A nanobody against the enamine deaminase RidA from Alteromonas

The binder covers a largely helical face of RidA, where two helices and the loops beside them present a mix of nonpolar patches, small polar side chains and lysines. Every structure and every change in binding described here is a computed prediction, not an experimental observation.

Target sequence: MSVFAASGPVYFPKSSGAAYSKAVQVDNTLYISGLLGMGKGGFSDDFNTQMTQLMANLSSTLSDFNLTSADVFKCTVMIDDMANWAAFNKIYVSFFEPDRLPARSAFGSDGLPANALVELECLAYMPAKG

Starting nanobody: QVQLQESGGGLVQPGGSLRLSCAASGRTQDIVGASWFRQAPGKEREFVAVAFAYNTGAFYADSVQGRFTVSRDDAKNTVYLQMNSLKPEDTAVYYCAIYLAVDSPIADDYWGQGTQVTVSA

Here is the predicted structure of the unmutated complex.
Amino acid sequence: MSVFAASGPVYFPKSSGAAYSKAVQVDNTLYISGLLGMGKGGFSDDFNTQMTQLMANLSSTLSDFNLTSADVFKCTVMIDDMANWAAFNKIYVSFFEPDRLPARSAFGSDGLPANALVELECLAYMPAKG
Amino acid sequence: QVQLQESGGGLVQPGGSLRLSCAASGRTQDIVGASWFRQAPGKEREFVAVAFAYNTGAFYADSVQGRFTVSRDDAKNTVYLQMNSLKPEDTAVYYCAIYLAVDSPIADDYWGQGTQVTVSA
Repeated sequence: MSVFAASGPVYFPKSSGAAYSKAVQVDNTLYISGLLGMGKGGFSDDFNTQMTQLMANLSSTLSDFNLTSADVFKCTVMIDDMANWAAFNKIYVSFFEPDRLPARSAFGSDGLPANALVELECLAYMPAKG
Repeated sequence: QVQLQESGGGLVQPGGSLRLSCAASGRTQDIVGASWFRQAPGKEREFVAVAFAYNTGAFYADSVQGRFTVSRDDAKNTVYLQMNSLKPEDTAVYYCAIYLAVDSPIADDYWGQGTQVTVSA
């Protein structure tokens, strides 16, 4: 990781052949690519299973940068079927402390990549080093 | 690798209680969450509860809210599901899942083999 972002963004790659970075750091902000609820064996067809896996995937990504849910300050959620909004929201909120809920936008979409049921994009605070 | 051992199921009368256990062994220091699901014969898998490592709360399906409680014993690497006021509708195979942070944007999910809970008069 960069100690200073004096000249521009720092790109953290995904696996070989990916079309986007795992995350990009600009100054004290980590821009995390959209995450899906994919597990080791692929996607469940159950919304709550995908949603719990999605939040675990966010936690795994944050831990790679030595961050936790407490460092997340903004999320955008895309839901394939808005009938699942209440289920999404309850699991989403359970991931954060009540007094540290991130800023949020949420909306429905007409489909998501790989027929995912939900996708989440978050920003996290990443302290600068002196 | 993590290995899961579920236990605590059985036959119980309506209104009774059971406590399910999900004991994890192996690489357990990176657990970021745990969840419980259930599946009745001929039905789709149903979410029951989830708890994440970085907060103090848990979320429960509406059908079990107020009757079921998730807890953890970190010394034993075990997640519990306390089930009170059981109803025939709670009859199912219960599965625990444990999620591990890894150097990947896909957390490793580990699932138990299931434990049967039967609630009948």

Numbering runs sequentially along each chain and follows no antibody scheme. The nanobody's CDR2 meets the target around M55, I91 and F95, while its CDR3 reaches across target K22, K40 and the helix from Q53 to D64. All edits are in the binder. Each step is compared with the parent, the best design up to that point.

Step 1 is V102L, in CDR3, where the valine's backbone hydrogen-bonds to target S60. The variant ranks lower and is dropped. Leucine only grazes target S60 and D64, and the hydrogen bond is gone. That loss is the likely cost, since the extra bulk finds little to rest against.

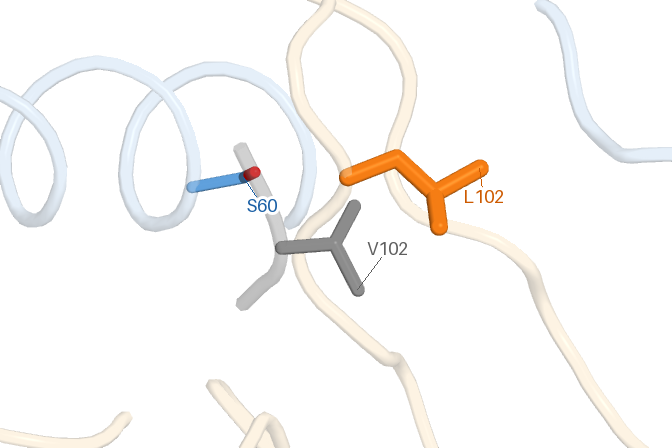
V102L beside target S60, with the old side chain in gray, the new one in orange and target residues in blue. Dashes in these pictures mark polar contacts in a single prediction; the text counts only contacts that most of the models share.

Step 2 makes P105G. This CDR3 proline has only glancing contact with target K14, K22, L35, N57 and T61. Computed binding goes up, and the variant becomes the parent. The glycine backbone hydrogen-bonds to target T61, and binder Y110 comes to rest on target K40. In exchange, binder S104 loses its bond to target S60, and binder I106 leaves target M38 and G39. Glycine has a backbone NH and a flexibility that proline lacks, which probably lets the loop settle more comfortably.

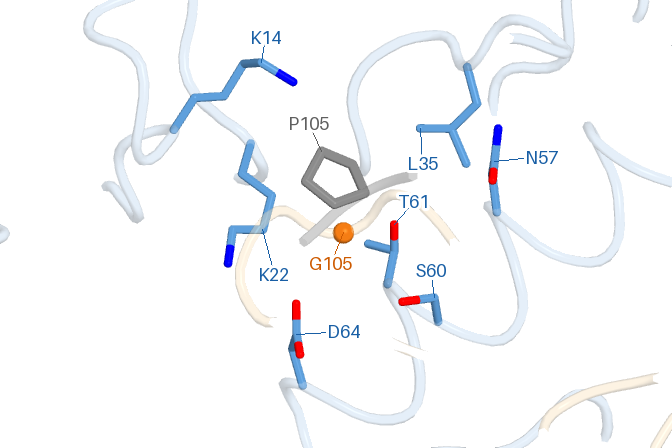
P105G among target K14, K22, L35, N57 and T61.

Step 3 pairs S104R with A107K, both in CDR3. The serine skims target K14 and D64, while the alanine lies against target A56 and bonds through its backbone to target Q53 and N57. The pair is strongly disfavored by the calculation and is discarded. No reliable pose emerges. A lysine may not fit where alanine sits so close to the helix, but the arginine could also contribute.

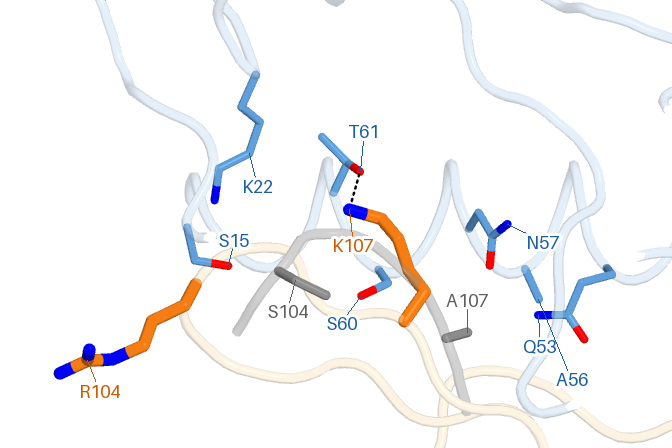
S104R and A107K with target K22, Q53, A56, N57 and S60.

Step 4 tries G105A, at the glycine whose backbone bonds to target T61. By the model, this variant is less likely to bind, so glycine stays. Alanine merely brushes target K14, L35, N57 and T61, while binder S104 regains target S60 and binder I106 regains target M38. The loop thus partly returns to its arrangement with proline, suggesting that even a methyl group restricts it.

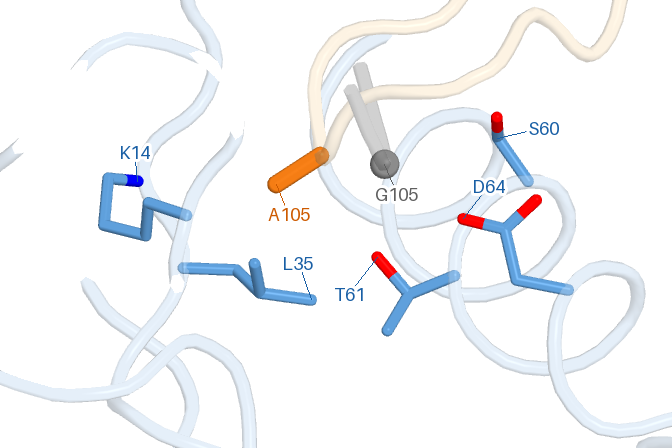
G105A near target K14, L35, S60 and T61.

Step 5 is D109G. This CDR3 aspartate lies against target Q53 and makes two hydrogen bonds with target K40, one through its own backbone and one to the lysine's backbone. Computed binding falls sharply, and the parent is unchanged. Glycine hardly reaches target K40, and binder G105 loses its bond to target T61, although binder I106 recovers target M38 and G39. The aspartate appears to anchor this end of the loop.

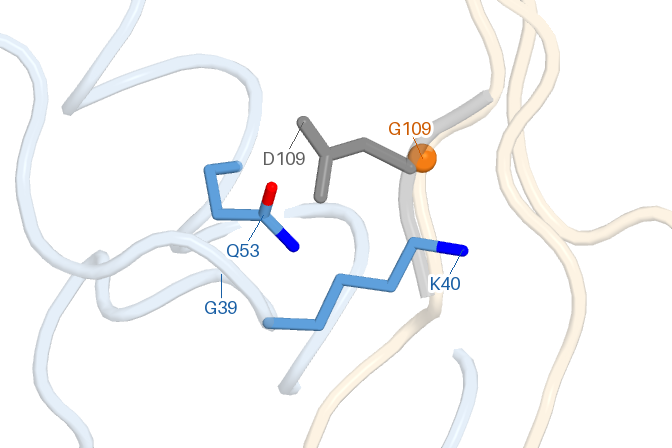
D109G with target G39, K40 and Q53.

Step 6 makes Y54G in CDR2, removing a ring that rests on target S59 and T68. The ranking is about the same, and the parent is retained. Glycine has no lasting contact with the target, while binder F52 picks up target A56. The ring's contacts seem to be worth little in this parent, or else are offset by that gain.

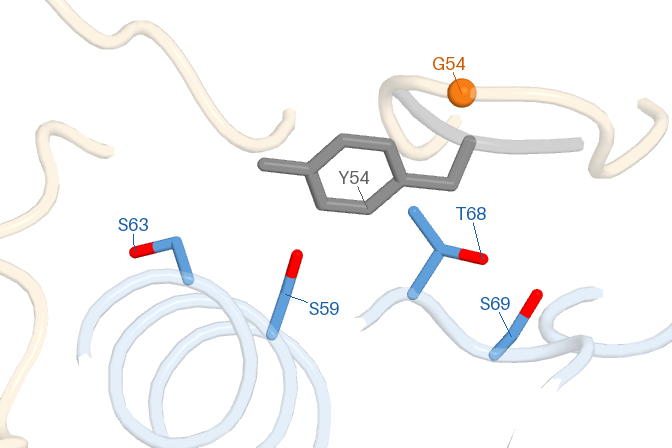
Y54G beside target S59, S63, T68 and S69.

Step 7 combines Y54L with Y110R, replacing the tyrosine on target S59 and T68 and the CDR3 tyrosine on target K40. The variant ranks far lower and is set aside. The model cannot place it with confidence. Because position 54 tolerates losing its side chain, suspicion falls on the arginine, which would bring positive charge near target K40, but neither edit is tested alone.

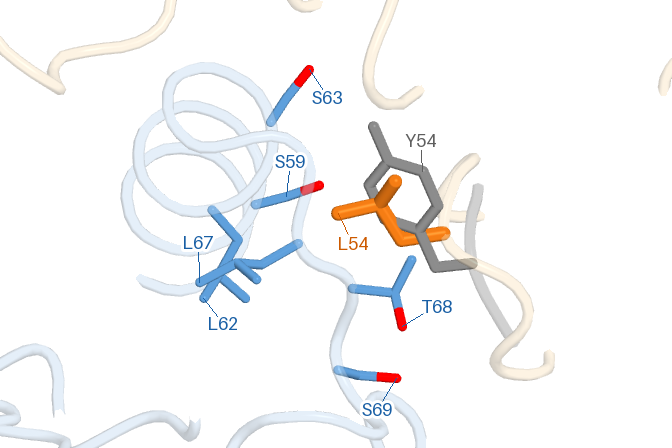
Y54L with target S59, L62, S63, T68 and S69.

Step 8 is N55R. This CDR2 asparagine touches target F95 and hydrogen-bonds to the backbone of target S94, F95 and F96. Computed binding is essentially unchanged, so asparagine stays. Arginine keeps the bonds to target S94 and F96 and lies along F95, F96 and E97, while binder I106 regains target M38. Both side chains can donate hydrogen bonds to backbone carbonyls, which may explain the even exchange.

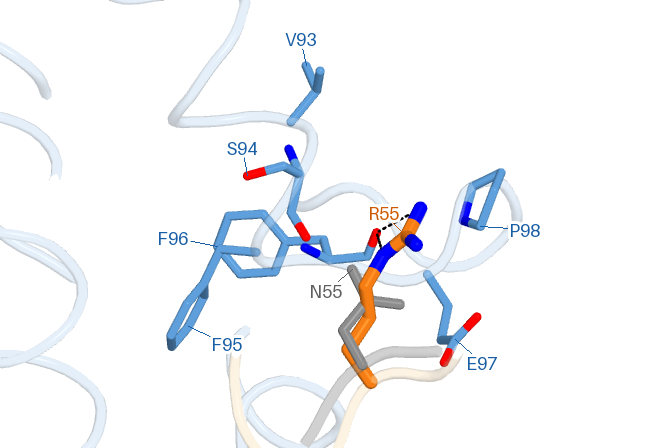
N55R alongside target S94, F95, F96 and E97.

Step 9 brings together F52R and D109S. The CDR2 phenylalanine sits on target M55, I91 and F95, and the aspartate holds target K40 and Q53. The calculation heavily disfavors the result, which is not kept. There is no dependable pose to inspect. A charge on a nonpolar patch and the loss of the aspartate are both plausible causes.

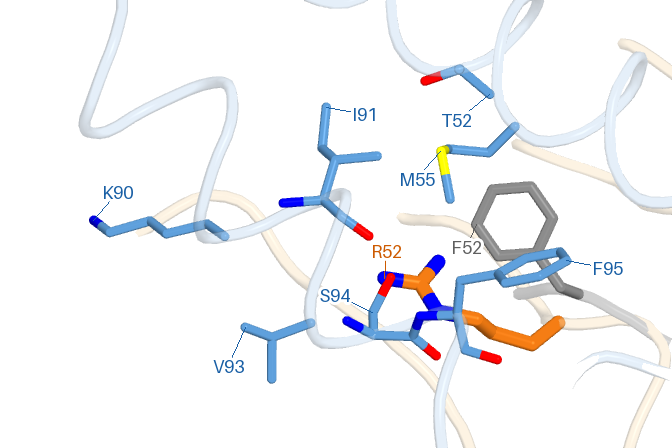
F52R laid onto the parent's pose, with target M55, I91 and F95.

Step 10 changes two CDR2 rings with F52D and F59Y. The first covers target M55, I91 and F95, and the second lies on target K90, I91 and S94. The variant is much less likely to bind, by the model, and the parent stands. Its placement is uncertain. Burying a carboxylate among nonpolar groups looks more costly than adding a hydroxyl to a ring, though the two effects cannot be separated.

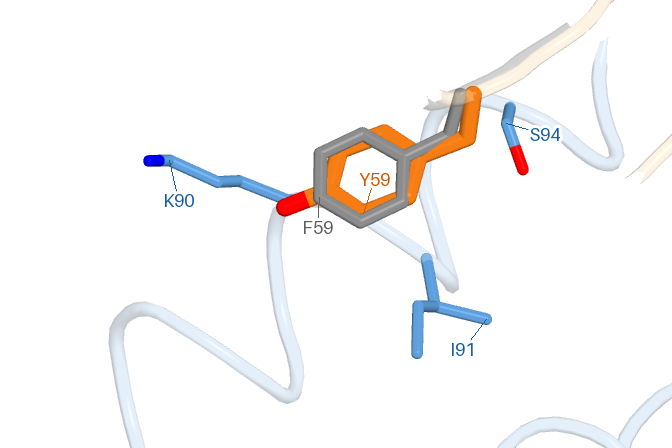
F59Y laid onto the parent's pose, with target K90, I91 and S94.

Step 11 tries Y54R, again at the tyrosine resting on target S59 and T68. The calculation finds little to choose between them, and tyrosine stays. Arginine keeps contact with target T68 alone. With glycine and arginine both tolerated, this position probably sits at a forgiving edge of the interface.

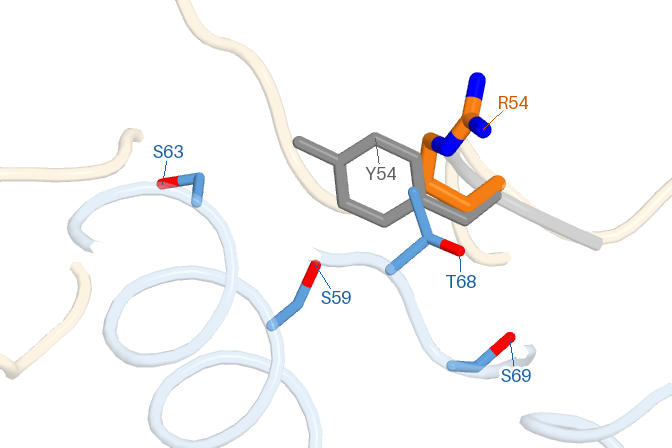
Y54R near target S59, S63, T68 and S69.

Step 12 pairs F59R with D109L, altering the ring on target K90, I91 and S94 and the aspartate at target K40 and Q53. Computed binding drops steeply, and neither edit is carried forward. Arginine touches target K90, V93 and S94 but not I91, and leucine only grazes target Q53. Binder Y110 leaves target K40, while binder F47 gains target I91 and binder I106 gains target G39. Losing the bonds to K40 could be enough, as step 5 suggests, and arginine beside target K90 may add repulsion.

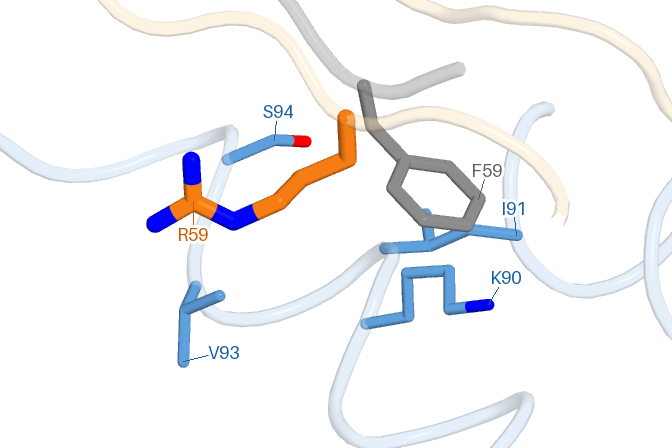
F59R with target K90, I91, V93 and S94.

Step 13 makes F52V and V102Q. The phenylalanine spans target M55, I91 and F95, and the valine's backbone bonds to target S60. This design ranks well below the parent and is dropped. The new valine reaches only target F95, whereas the glutamine preserves the bond to target S60. Binder D103 gains a backbone bond to target K22, and binder Y110 loses target K40. Poorer coverage of the nonpolar patch is the likelier cause, though it is not isolated.

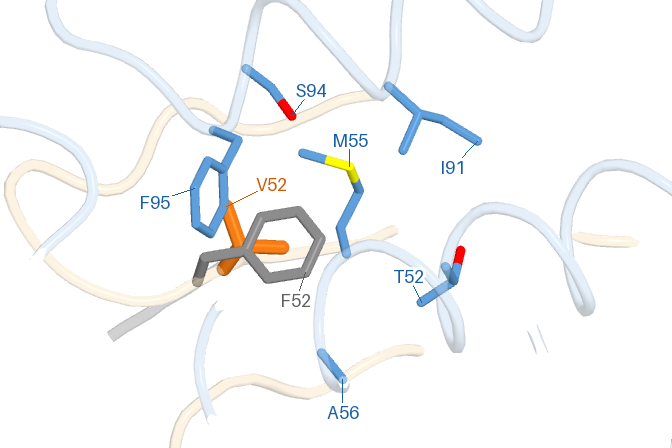
F52V facing target M55, I91 and F95.

Step 14 combines N55W and D109T, at the asparagine bonded to the backbone of target S94 to F96 and the aspartate bonded to target K40. The model rates binding as far less likely, so the parent remains. Tryptophan finds no stable contact, and threonine hydrogen-bonds to target Q53 instead of K40. Nearby contacts shift too: binder F52 trades target I91 for A56, binder V32 leaves target A56, binder Y110 leaves target K40, and binder I106 gains target G39. Disrupting both sets of hydrogen bonds probably loosens the two loops.

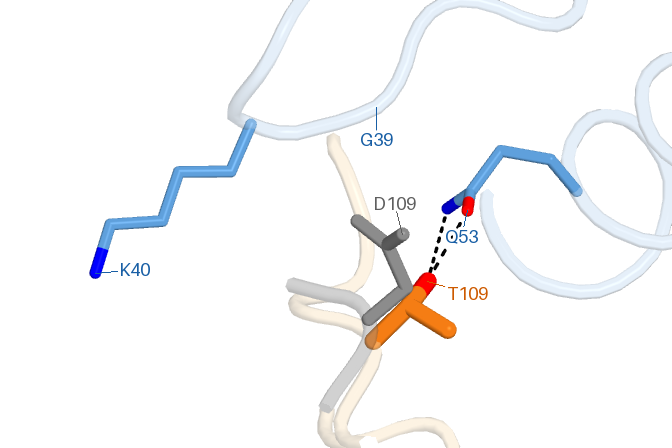
D109T with target G39, K40 and Q53.

Step 15 is G57N with V102T. The CDR2 glycine makes no consistent contact, and the valine bonds through its backbone to target S60. The pair is favored by the calculation and becomes the parent. The new asparagine just brushes target S94 and P98, and threonine keeps the bond to target S60. Binder V32 and Y54 both gain hydrogen bonds with target S59, and Y54 also reaches target S69, while binder G105 loses its bond to target T61. Threonine offers valine's shape with a hydroxyl, which may suit this polar surface. The new bonds form elsewhere, however, and neither edit can be credited alone.

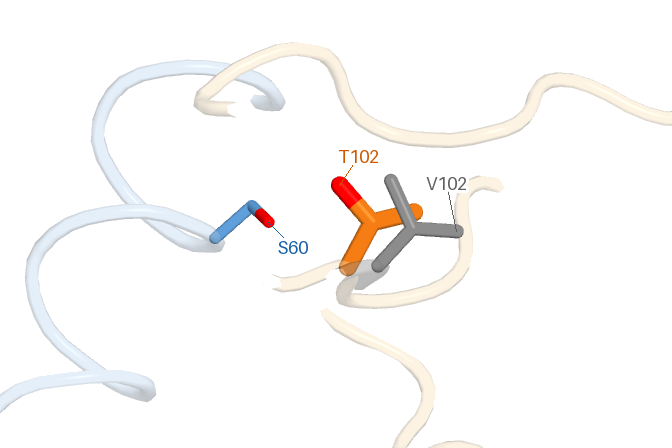
V102T beside target S60.

Step 16 makes N55Q and D103S. The asparagine bonds to the backbone of target S94, F95 and F96 and touches E97, and the CDR3 aspartate bonds through its backbone to target K22. The ranking is about level, and the parent is kept. Glutamine hydrogen-bonds to target S69 and the F95 backbone and lies against F95 and F96. Serine retains the bond to target K22, and binder F47 gains target I91. Position 55 apparently accepts another polar donor, and the backbone bond at 103 needs no acidic side chain.

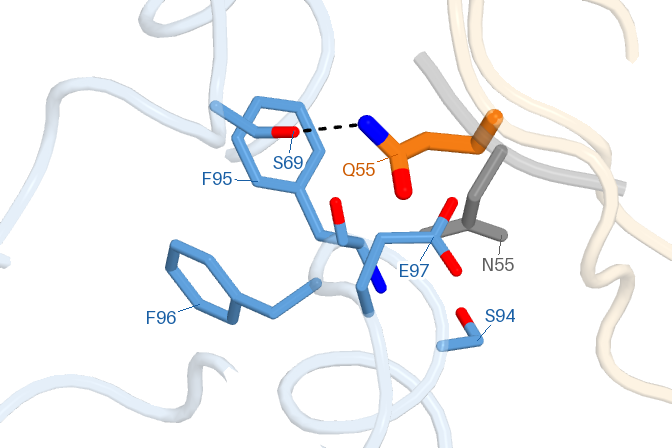
N55Q with target S69, S94, F95 and F96.

Step 17 pairs Y99V with A107R in CDR3. The tyrosine hydrogen-bonds to target T52 and rests on Q53 and A56, while the alanine touches target A56 and bonds through its backbone to target Q53 and N57. Computed binding goes down by a wide margin, and the variant is discarded. No convincing pose is found. Valine cannot supply the tyrosine's hydroxyl and arginine may crowd the helix, so either could be responsible.

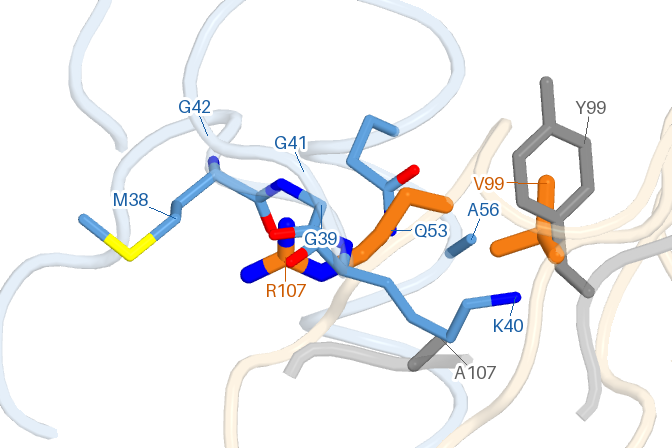
Y99V and A107R laid onto the parent's pose, with target K40, Q53 and A56.

The best design overall comes from step 15 and carries G57N, V102T and P105G. It ranks far higher than the starting nanobody, and its interface is predicted with confidence.

Final nanobody: QVQLQESGGGLVQPGGSLRLSCAASGRTQDIVGASWFRQAPGKEREFVAVAFAYNTNAFYADSVQGRFTVSRDDAKNTVYLQMNSLKPEDTAVYYCAIYLATDSGIADDYWGQGTQVTVSA

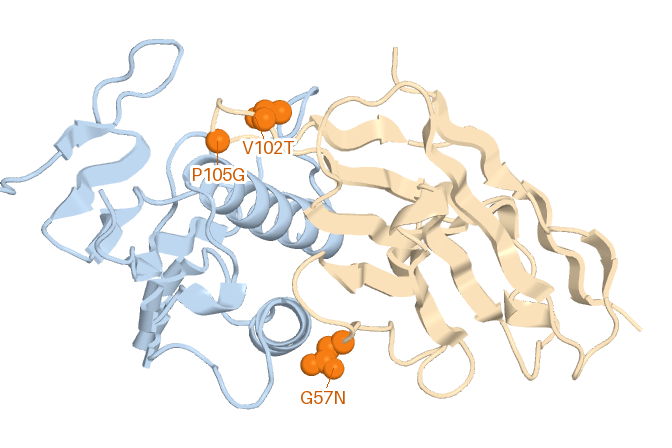
The final complex, with the target in pale blue, the binder in pale orange and the side chains that differ from the start as orange spheres.

The predictions favor a binder that covers this target's nonpolar patch with aromatic rings and meets the surrounding backbone with hydrogen bonds. Binder F52 covers target M55, I91 and F95, binder F59 lies on target K90 and I91, and binder Y99 bonds to target T52. Evidence for keeping these rings comes only from paired edits. The clearest single requirement is aspartate at binder position 109, holding target K40. Binder position 55 suits a polar donor directed at the backbone of target S94 to F96. Framework residues F37, F47 and W111 on target N48 and T49, and the salt bridge from binder D62 to target K90, also contribute contacts but are untested.

In CDR3, the calculation prefers glycine at 105 and a residue at 102 that preserves the backbone bond to target S60, with threonine there and asparagine at binder position 57 favored as a pair. Binder positions 54 and 103 appear to have some latitude. The predictions argue against leucine at 102, proline or alanine at 105, and removing the aspartate at 109. Less directly, they discourage charged or smaller residues at 52, long basic side chains at 107, and added positive charge beside target K40 or K90.